# Mutating a minibinder against an Aha1-like domain

The target is an Actinomycetota protein containing an Activator of Hsp90 ATPase homologue 1/2-like C-terminal domain.

Target sequence: MQHNFLYSVEREYTQPMSRIWEAWTDAAQLEAWYHPTVLANVPGSSVSEPHVGGNWAIAVDVPEAGFQSCFWGTYTAIEPGKLIEHTMFYSQDPAEFAAKDLSGEFAKIVVDFEERPTGTWVKFSQYGELPEEHIPLAKAGMDSYFQSLADYLD

Starting binder: NEEFKEIFKKLKKYFKKNKNPSAIGYFVVLAVIAYKLKDGDDDDDDEVEAALEALKKVLKSFEEEEKKK

Modelled complex:
């Protein structure tokens, strides 16, 4: 798979860096907010070992579709207060989520952070392969994740 | 919205077979749109209309890919 830039979403939050960084690295906090506004994560599904080589995982329940959207991968770069990079594997099969195989195709995720006088700026960028007509939906989905973070921090 | 339900029904089979990790954000968007439509604001939301058009393009993309096989 080629890892071309696909899209990014960015937003400034009013909370300080330490609060934002914790929300993006703590497994329990990710489980509470790391979903689109109208969905929820599968309880107990979140893993976050925030160091290079550490695992991450989460499953989003999608009752309208009758399955769970499962994500996992490994952290490939972490610079506290500045950068998180990780791989992203995907499955809707609970057995594949449980196995968390790392040998398949994956997307690359880059999350940038910047401290500002008025709060904390965050940018999520996805790299991989995706048909051009699918990109606007992926971006809109991540916008909803960013709103869930805002709701959680409020 | 009957159009959304028809599009979603068709997409469901393609999404069920999908293994591309980069393609998954739109299951999430589908659920967001379904929630907005369920809220009773069924009309002239520019955001909903744009999302429906995007879903139609995605459906055509899957159908065209299927025909090549």
């Amino acid at each position: 798979m080629q890892h071309n830039f696909l899209y990014s979403v960015e937003r400034e939050y009013t909370q300080p860096m330490s609060r934002i960084w914790e929300a993006w690295t703590d497994a329990a906090q990710l489980e509470a907010w790391y979903h689109p506004t109208v969905l929820a994560n599968v309880p107990g599904s979140s893993v976050s070992e925030p160091h290079v080589g550490g695992n991450w995982a989460i499953a989003v329940d999608v009752p309208e579709a009758g399955f769970q959207s499962c994500f996992w991968g490994t952290y490939t770069a972490i610079e506290p207060g500045k950068l998180i990079e990780h791989t992203m594997f995907y499955s809707q099969d609970p057995a594949e989520f449980a196995a968390k195989d790392l040998s398949g195709e994956f997307a690359k995720i880059v999350v940038d952070f910047e401290e500002r006088p008025t709060g904390t700026w965050v940018k999520f960028s996805q790299y991989g392969e995706l048909p051009e007509e699918h990109i606007p939906l992926a971006k809109a989905g991540m916008d909803s994740y960013f709103q869930s973070l805002a709701d959680y921090l409020d | 919205n009957e159009e959304f339900k028809e599009i979603f029904k068709k997409l469901k089979k393609y999404f069920k077979k999908n293994k591309n990790p980069s393609a998954i954000g739109y299951f999430v968007v589908l659920a967001v749109i379904a929630y907005k439509l369920k809220d009773g604001d069924d009309d002239d939301d520019d955001e909903v209309e744009a999302a429906l058009e995007a879903l139609k393009k995605v459906l055509k993309s899957f159908e065209e890919e299927e025909k090549k096989k």

All structures and binding effects here are computed estimates, untested by experiment.

## Step 1: F15L, N20G, S22A

Problem: A colleague expects this variant to bind more poorly than the starting binder, our first incumbent. Do predictions agree?

Solution: Yes, predicted binding weakens, with no reliable pose. In the incumbent's loop, N20 hydrogen-bonds to the backbone of target E129 and S22 meets target L130. Glycine lacks N20's amide, a possible cost.

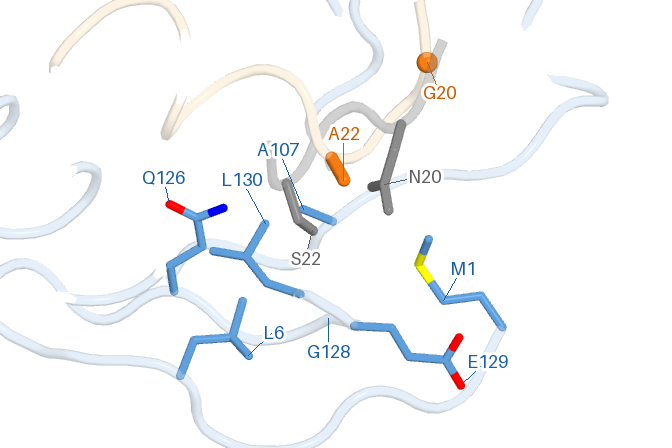
S22A and N20G on the incumbent's pose near target E129 and L130, with old side chains gray, new ones orange and target residues blue. In every panel, a dashed line is a polar contact in that particular model; only those that persist from model to model count as bonds in the text.

## Step 2: S22R, Y26L, L55K

Problem: Should these mutations enter affinity maturation?

Solution: No; they are predicted to undermine binding. The pose is uncertain, but Y26L removes a helix 2 ring lying against target H134 and L137, while the others put charges near target L130 and L137, plausibly poor partners.

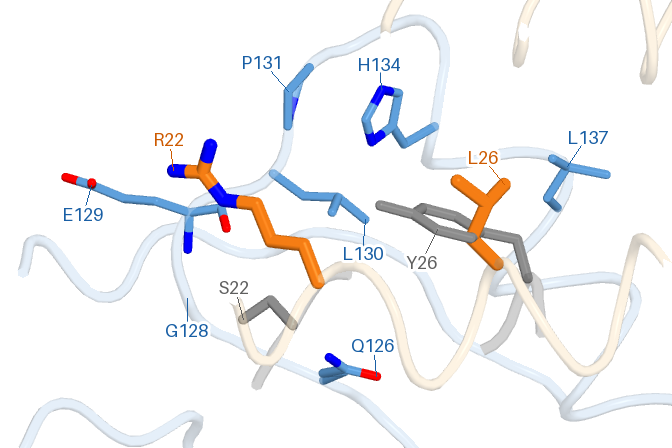
S22R and Y26L on the incumbent's pose near target L130, H134 and L137.

## Step 3: A31V, V32I, Y35M, S61I

Problem: Do these mutations impair predicted binding?

Solution: Yes, they do. On helix 2, A31 rests against target L39 and Y35 against target V38. Larger side chains at binder positions 31 and 32 may crowd this loop, though no dependable pose confirms it.

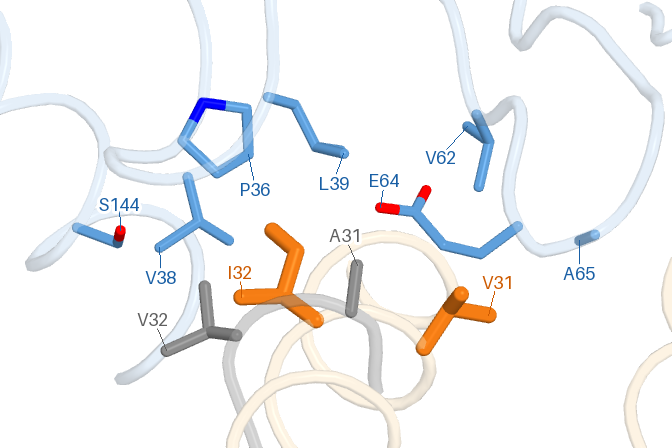
V32I and A31V near target V38 and L39.

## Step 4: I24P, Y26V, F27I, K36E

Problem: Explain what these mutations do to modeled binding.

Solution: They impair it, leaving placement uncertain. The binder gives up Y26, against target H134 and L137, and F27, against target F67. Smaller aliphatic side chains may cover these surfaces less well.

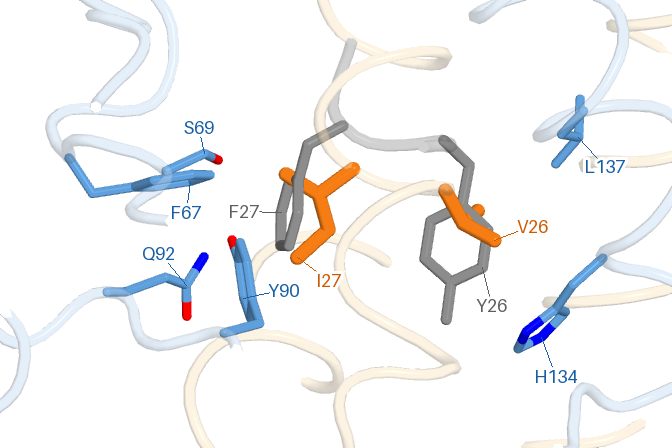
Y26V and F27I near target F67, H134 and L137.

## Step 5: I24P, V28G, A54M, F62Y

Problem: Is this variant predicted to improve on the incumbent?

Solution: Yes, and it becomes the incumbent. Loop residue 24 keeps target F71 and trades Y90 for M88. On helix 3, M54 extends beyond target L137 to P136 and A140, plausibly adding hydrophobic burial, while Y62 retains target H134. G28 only grazes target P36, which valine pressed against, and F27 gains target V62. No mutation can be credited alone.

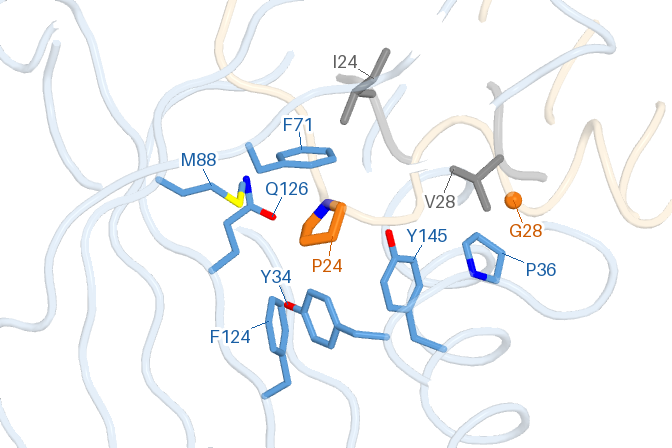
I24P and V28G near target P36, F71 and M88, with the earlier binder superposed on the variant's pose.

## Step 6: P24V, A34R, K57Q, S61R

Problem: Is this variant predicted to strengthen or weaken binding?

Solution: To weaken it greatly, with no trustworthy pose. P24 sits against target F71 and M88, and valine may loosen the loop that proline constrains. Bulky arginine also replaces A34 beside target E64.

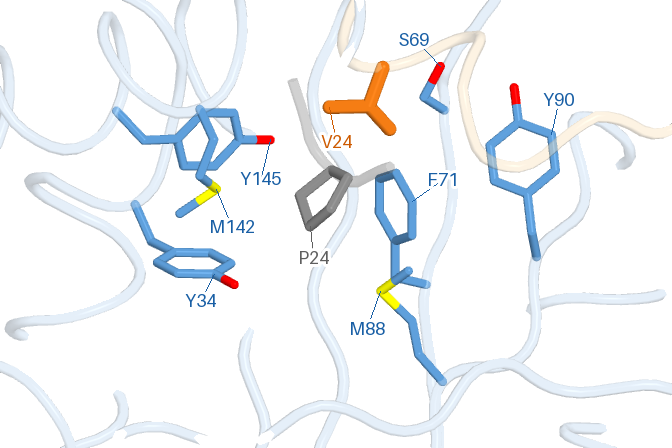
P24V on the incumbent's pose near target F71 and M88.

## Step 7: N18L, S22K, A34H, K57Y

Problem: Is a colleague right to expect weaker binding than the incumbent's?

Solution: Yes, far weaker in the prediction. Binder N18, S22 and K57 only brush the target, while A34 meets target E64. Without a reliable pose, the contacts leave this loss unexplained.

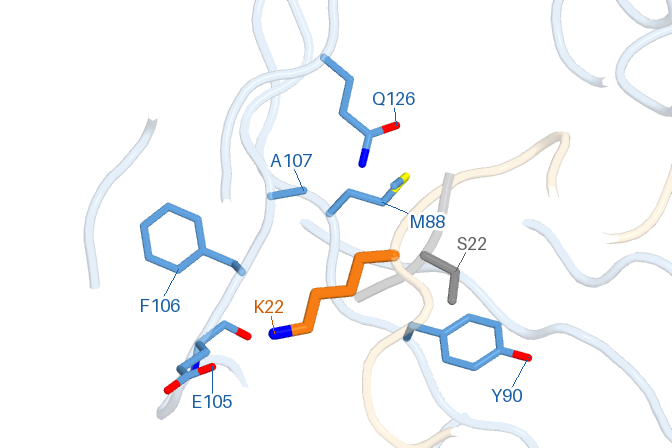
S22K near target Y90 and Q126.

## Step 8: S22N, A23I, G25I

Problem: Do these mutations belong in affinity maturation?

Solution: Not together; predicted binding drops sharply and the pose is unresolved. Binder G25 lies near target L137 and G141. Branched isoleucines may crowd the binder's loop or restrict its turn.

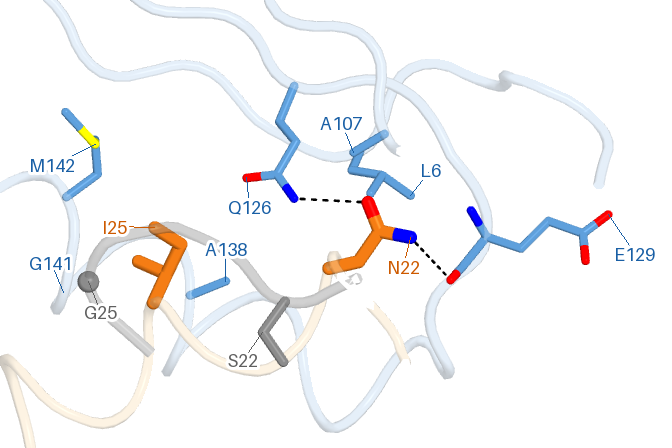
S22N and G25I near target Q126 and G141.

## Step 9: N20Q, Y35F, V58A

Problem: Is binding expected to suffer from these mutations?

Solution: Yes, severely. V58 on helix 3 contacts target H134 and L137, so alanine may leave a gap. No credible pose emerges to test that idea.

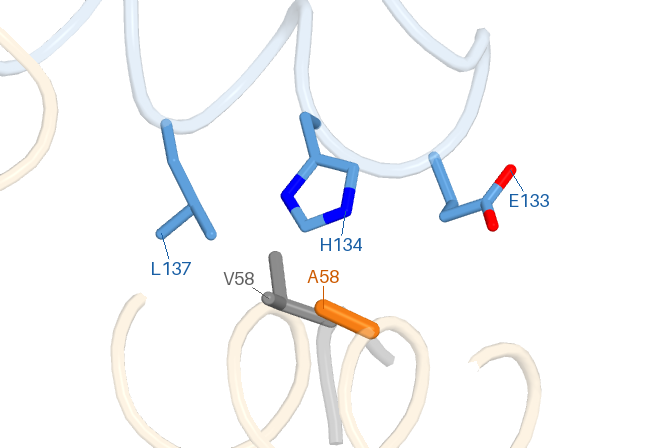
V58A near target H134 and L137.

## Step 10: F8A, N18Y, V29G

Problem: Explain the predicted effect of these mutations on binding.

Solution: They impair it. Binder position 8, on helix 1, loses target E64, and position 18 loses its light touch on target Y90 and Q92. G29 merely skims target L137 and G141, where valine covered L137 and A140. Y26 gains target L130, but F15, F27 and A34 lose their links to target Q92, V62 and E64, respectively. Reduced packing is a likely cause.

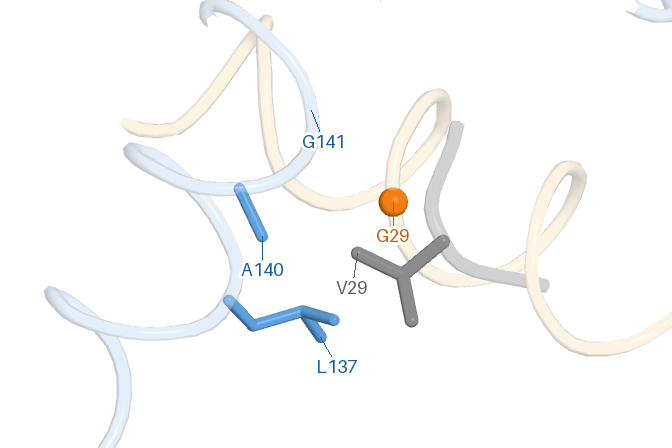
V29G near target L137, A140 and G141.

## Step 11: K19D, Y26W, Y35R, S61N

Problem: Would you predict an improvement on the incumbent?

Solution: No, predicted binding declines. W26 preserves tyrosine's contacts with target H134 and L137, and N61 settles against target E133. R35 adds a hydrogen bond to the target V38 backbone and a salt bridge to target E64. However, D19 forfeits lysine's salt bridge to target E96, and P21 leaves target M1 and F106. These mixed changes reveal no clear cause.

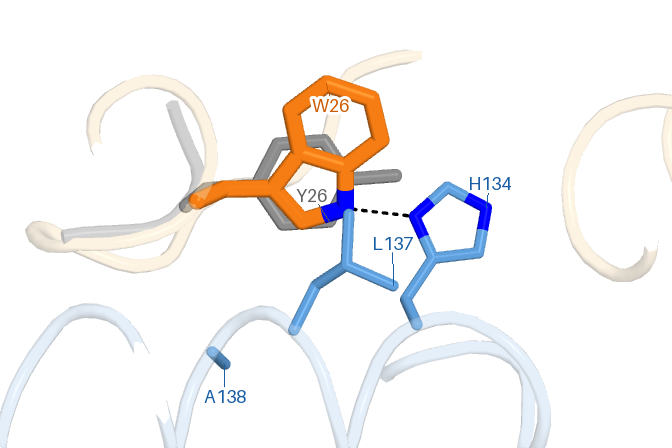
Y26W near target H134 and L137.

## Step 12: F8Y, L30R, Y35F, Y62N

Problem: Does modeled binding strengthen or weaken?

Solution: It weakens greatly, and the binder cannot be placed reliably. Y62N removes a ring from target H134. L30 has no steady target contact, so arginine there might instead disturb the binder's fold.

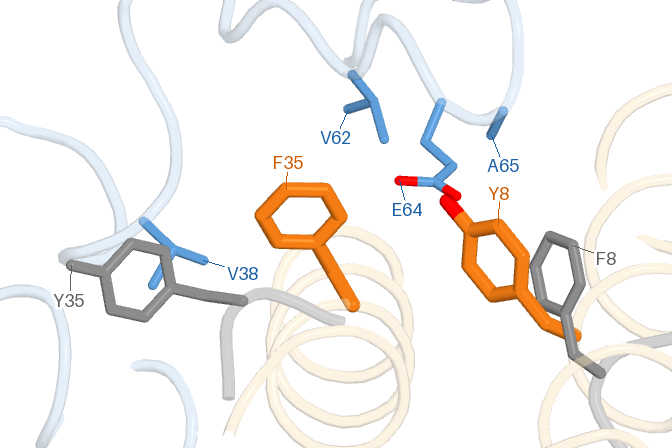
F8Y and Y35F near target V38 and E64.

## Step 13: F8R, P21M, S22E

Problem: A colleague thinks this variant will trail the incumbent. Is that the prediction?

Solution: Yes, by a wide margin. Binder F8 contacts target E64, and P21 contacts target M1 and F106. Losing proline may relax the loop, although the pose is too uncertain to tell.

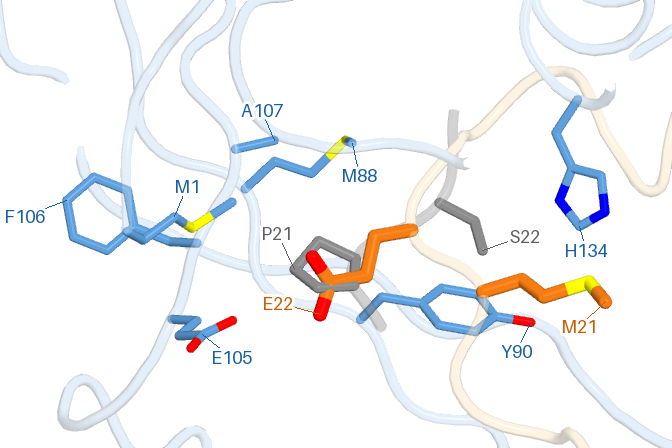
S22E and P21M near target M1, Y90 and F106.

## Step 14: V29G, A31V, K36E

Problem: Should affinity maturation include this set?

Solution: No; it is predicted to undermine binding badly, with no convincing pose. Glycine strips the binder's side chain from target L137 and A140 and may destabilize helix 2, while valine could crowd target L39.

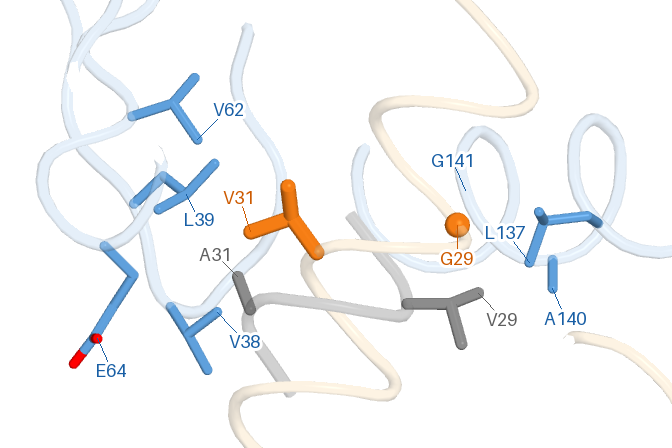
A31V and V29G near target L39, L137 and A140.

## Step 15: K19N, S22N, Y35K

Problem: Do these mutations impair predicted binding?

Solution: No, they improve it greatly, giving a new incumbent. Where serine only brushed target Q126, N22 hydrogen-bonds to Q126 through its own backbone, bonds to the target M88 backbone and lies against target Y90. Binder N18 gains hydrogen bonds to target S91 and Q92, and N20 to Q92. K35 retains target V38.

This polar network may outweigh losing K19's salt bridge to target E96, P21's contacts with target M1 and F106, and A34's with target E64. S22N also appears in step 8, so it guarantees nothing alone.

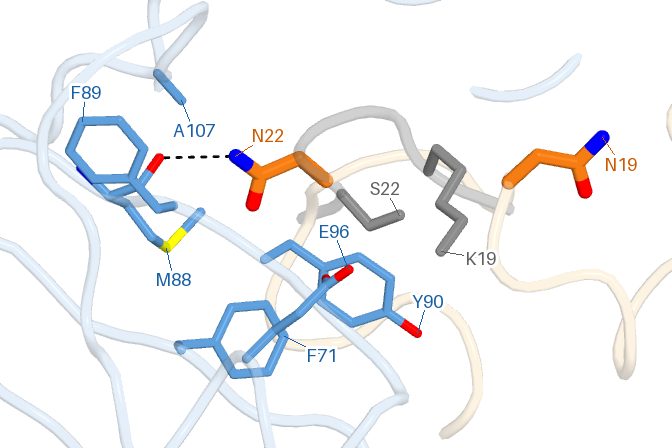
S22N and K19N near target M88, Y90 and E96.

## Step 16: P21K, N22G, A23L, P24L

Problem: Explain how these mutations affect computed binding.

Solution: They impair it severely, leaving no dependable pose. Binder P21 now meets target H134, and P24 nestles among target M88, F124, M142 and Y145. Removing both prolines and N22's amide, while enlarging A23, probably disrupts the loop's fit.

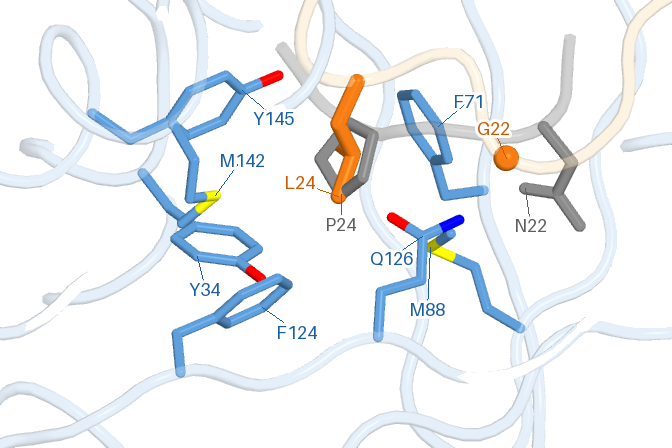
P24L and N22G near target M88, Q126 and Y145.

## What the target wants

The best design comes from step 15 and also carries step 5's mutations. It is predicted to bind far better than the start, with a confidently modeled interface.

Final binder: NEEFKEIFKKLKKYFKKNNNPNAPGYFGVLAVIAKKLKDGDDDDDDEVEAALEMLKKVLKSYEEEEKKK

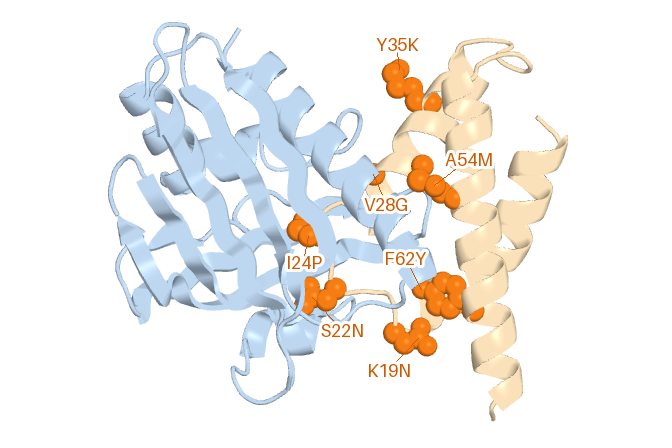
The final complex, with target pale blue, binder pale orange and mutated side chains as orange spheres.

The predictions favor a binder loop with hydrogen-bonding amides at 18, 20 and 22, facing target M88, S91 and Q92, and proline at 24 in the hydrophobic pocket. Binder V29, M54, L55 and V58 supply nonpolar cover for target L137, while aromatic Y26 and Y62 meet target H134. Binder F15 and F27 cover target F67, and small A31 suits target L39.

The predictions discourage bulk at binder positions 23, 25 and 31, shrinking 26, 27, 29, 58 or 62, and replacing the loop prolines. Because every step combines mutations, these preferences remain inferences.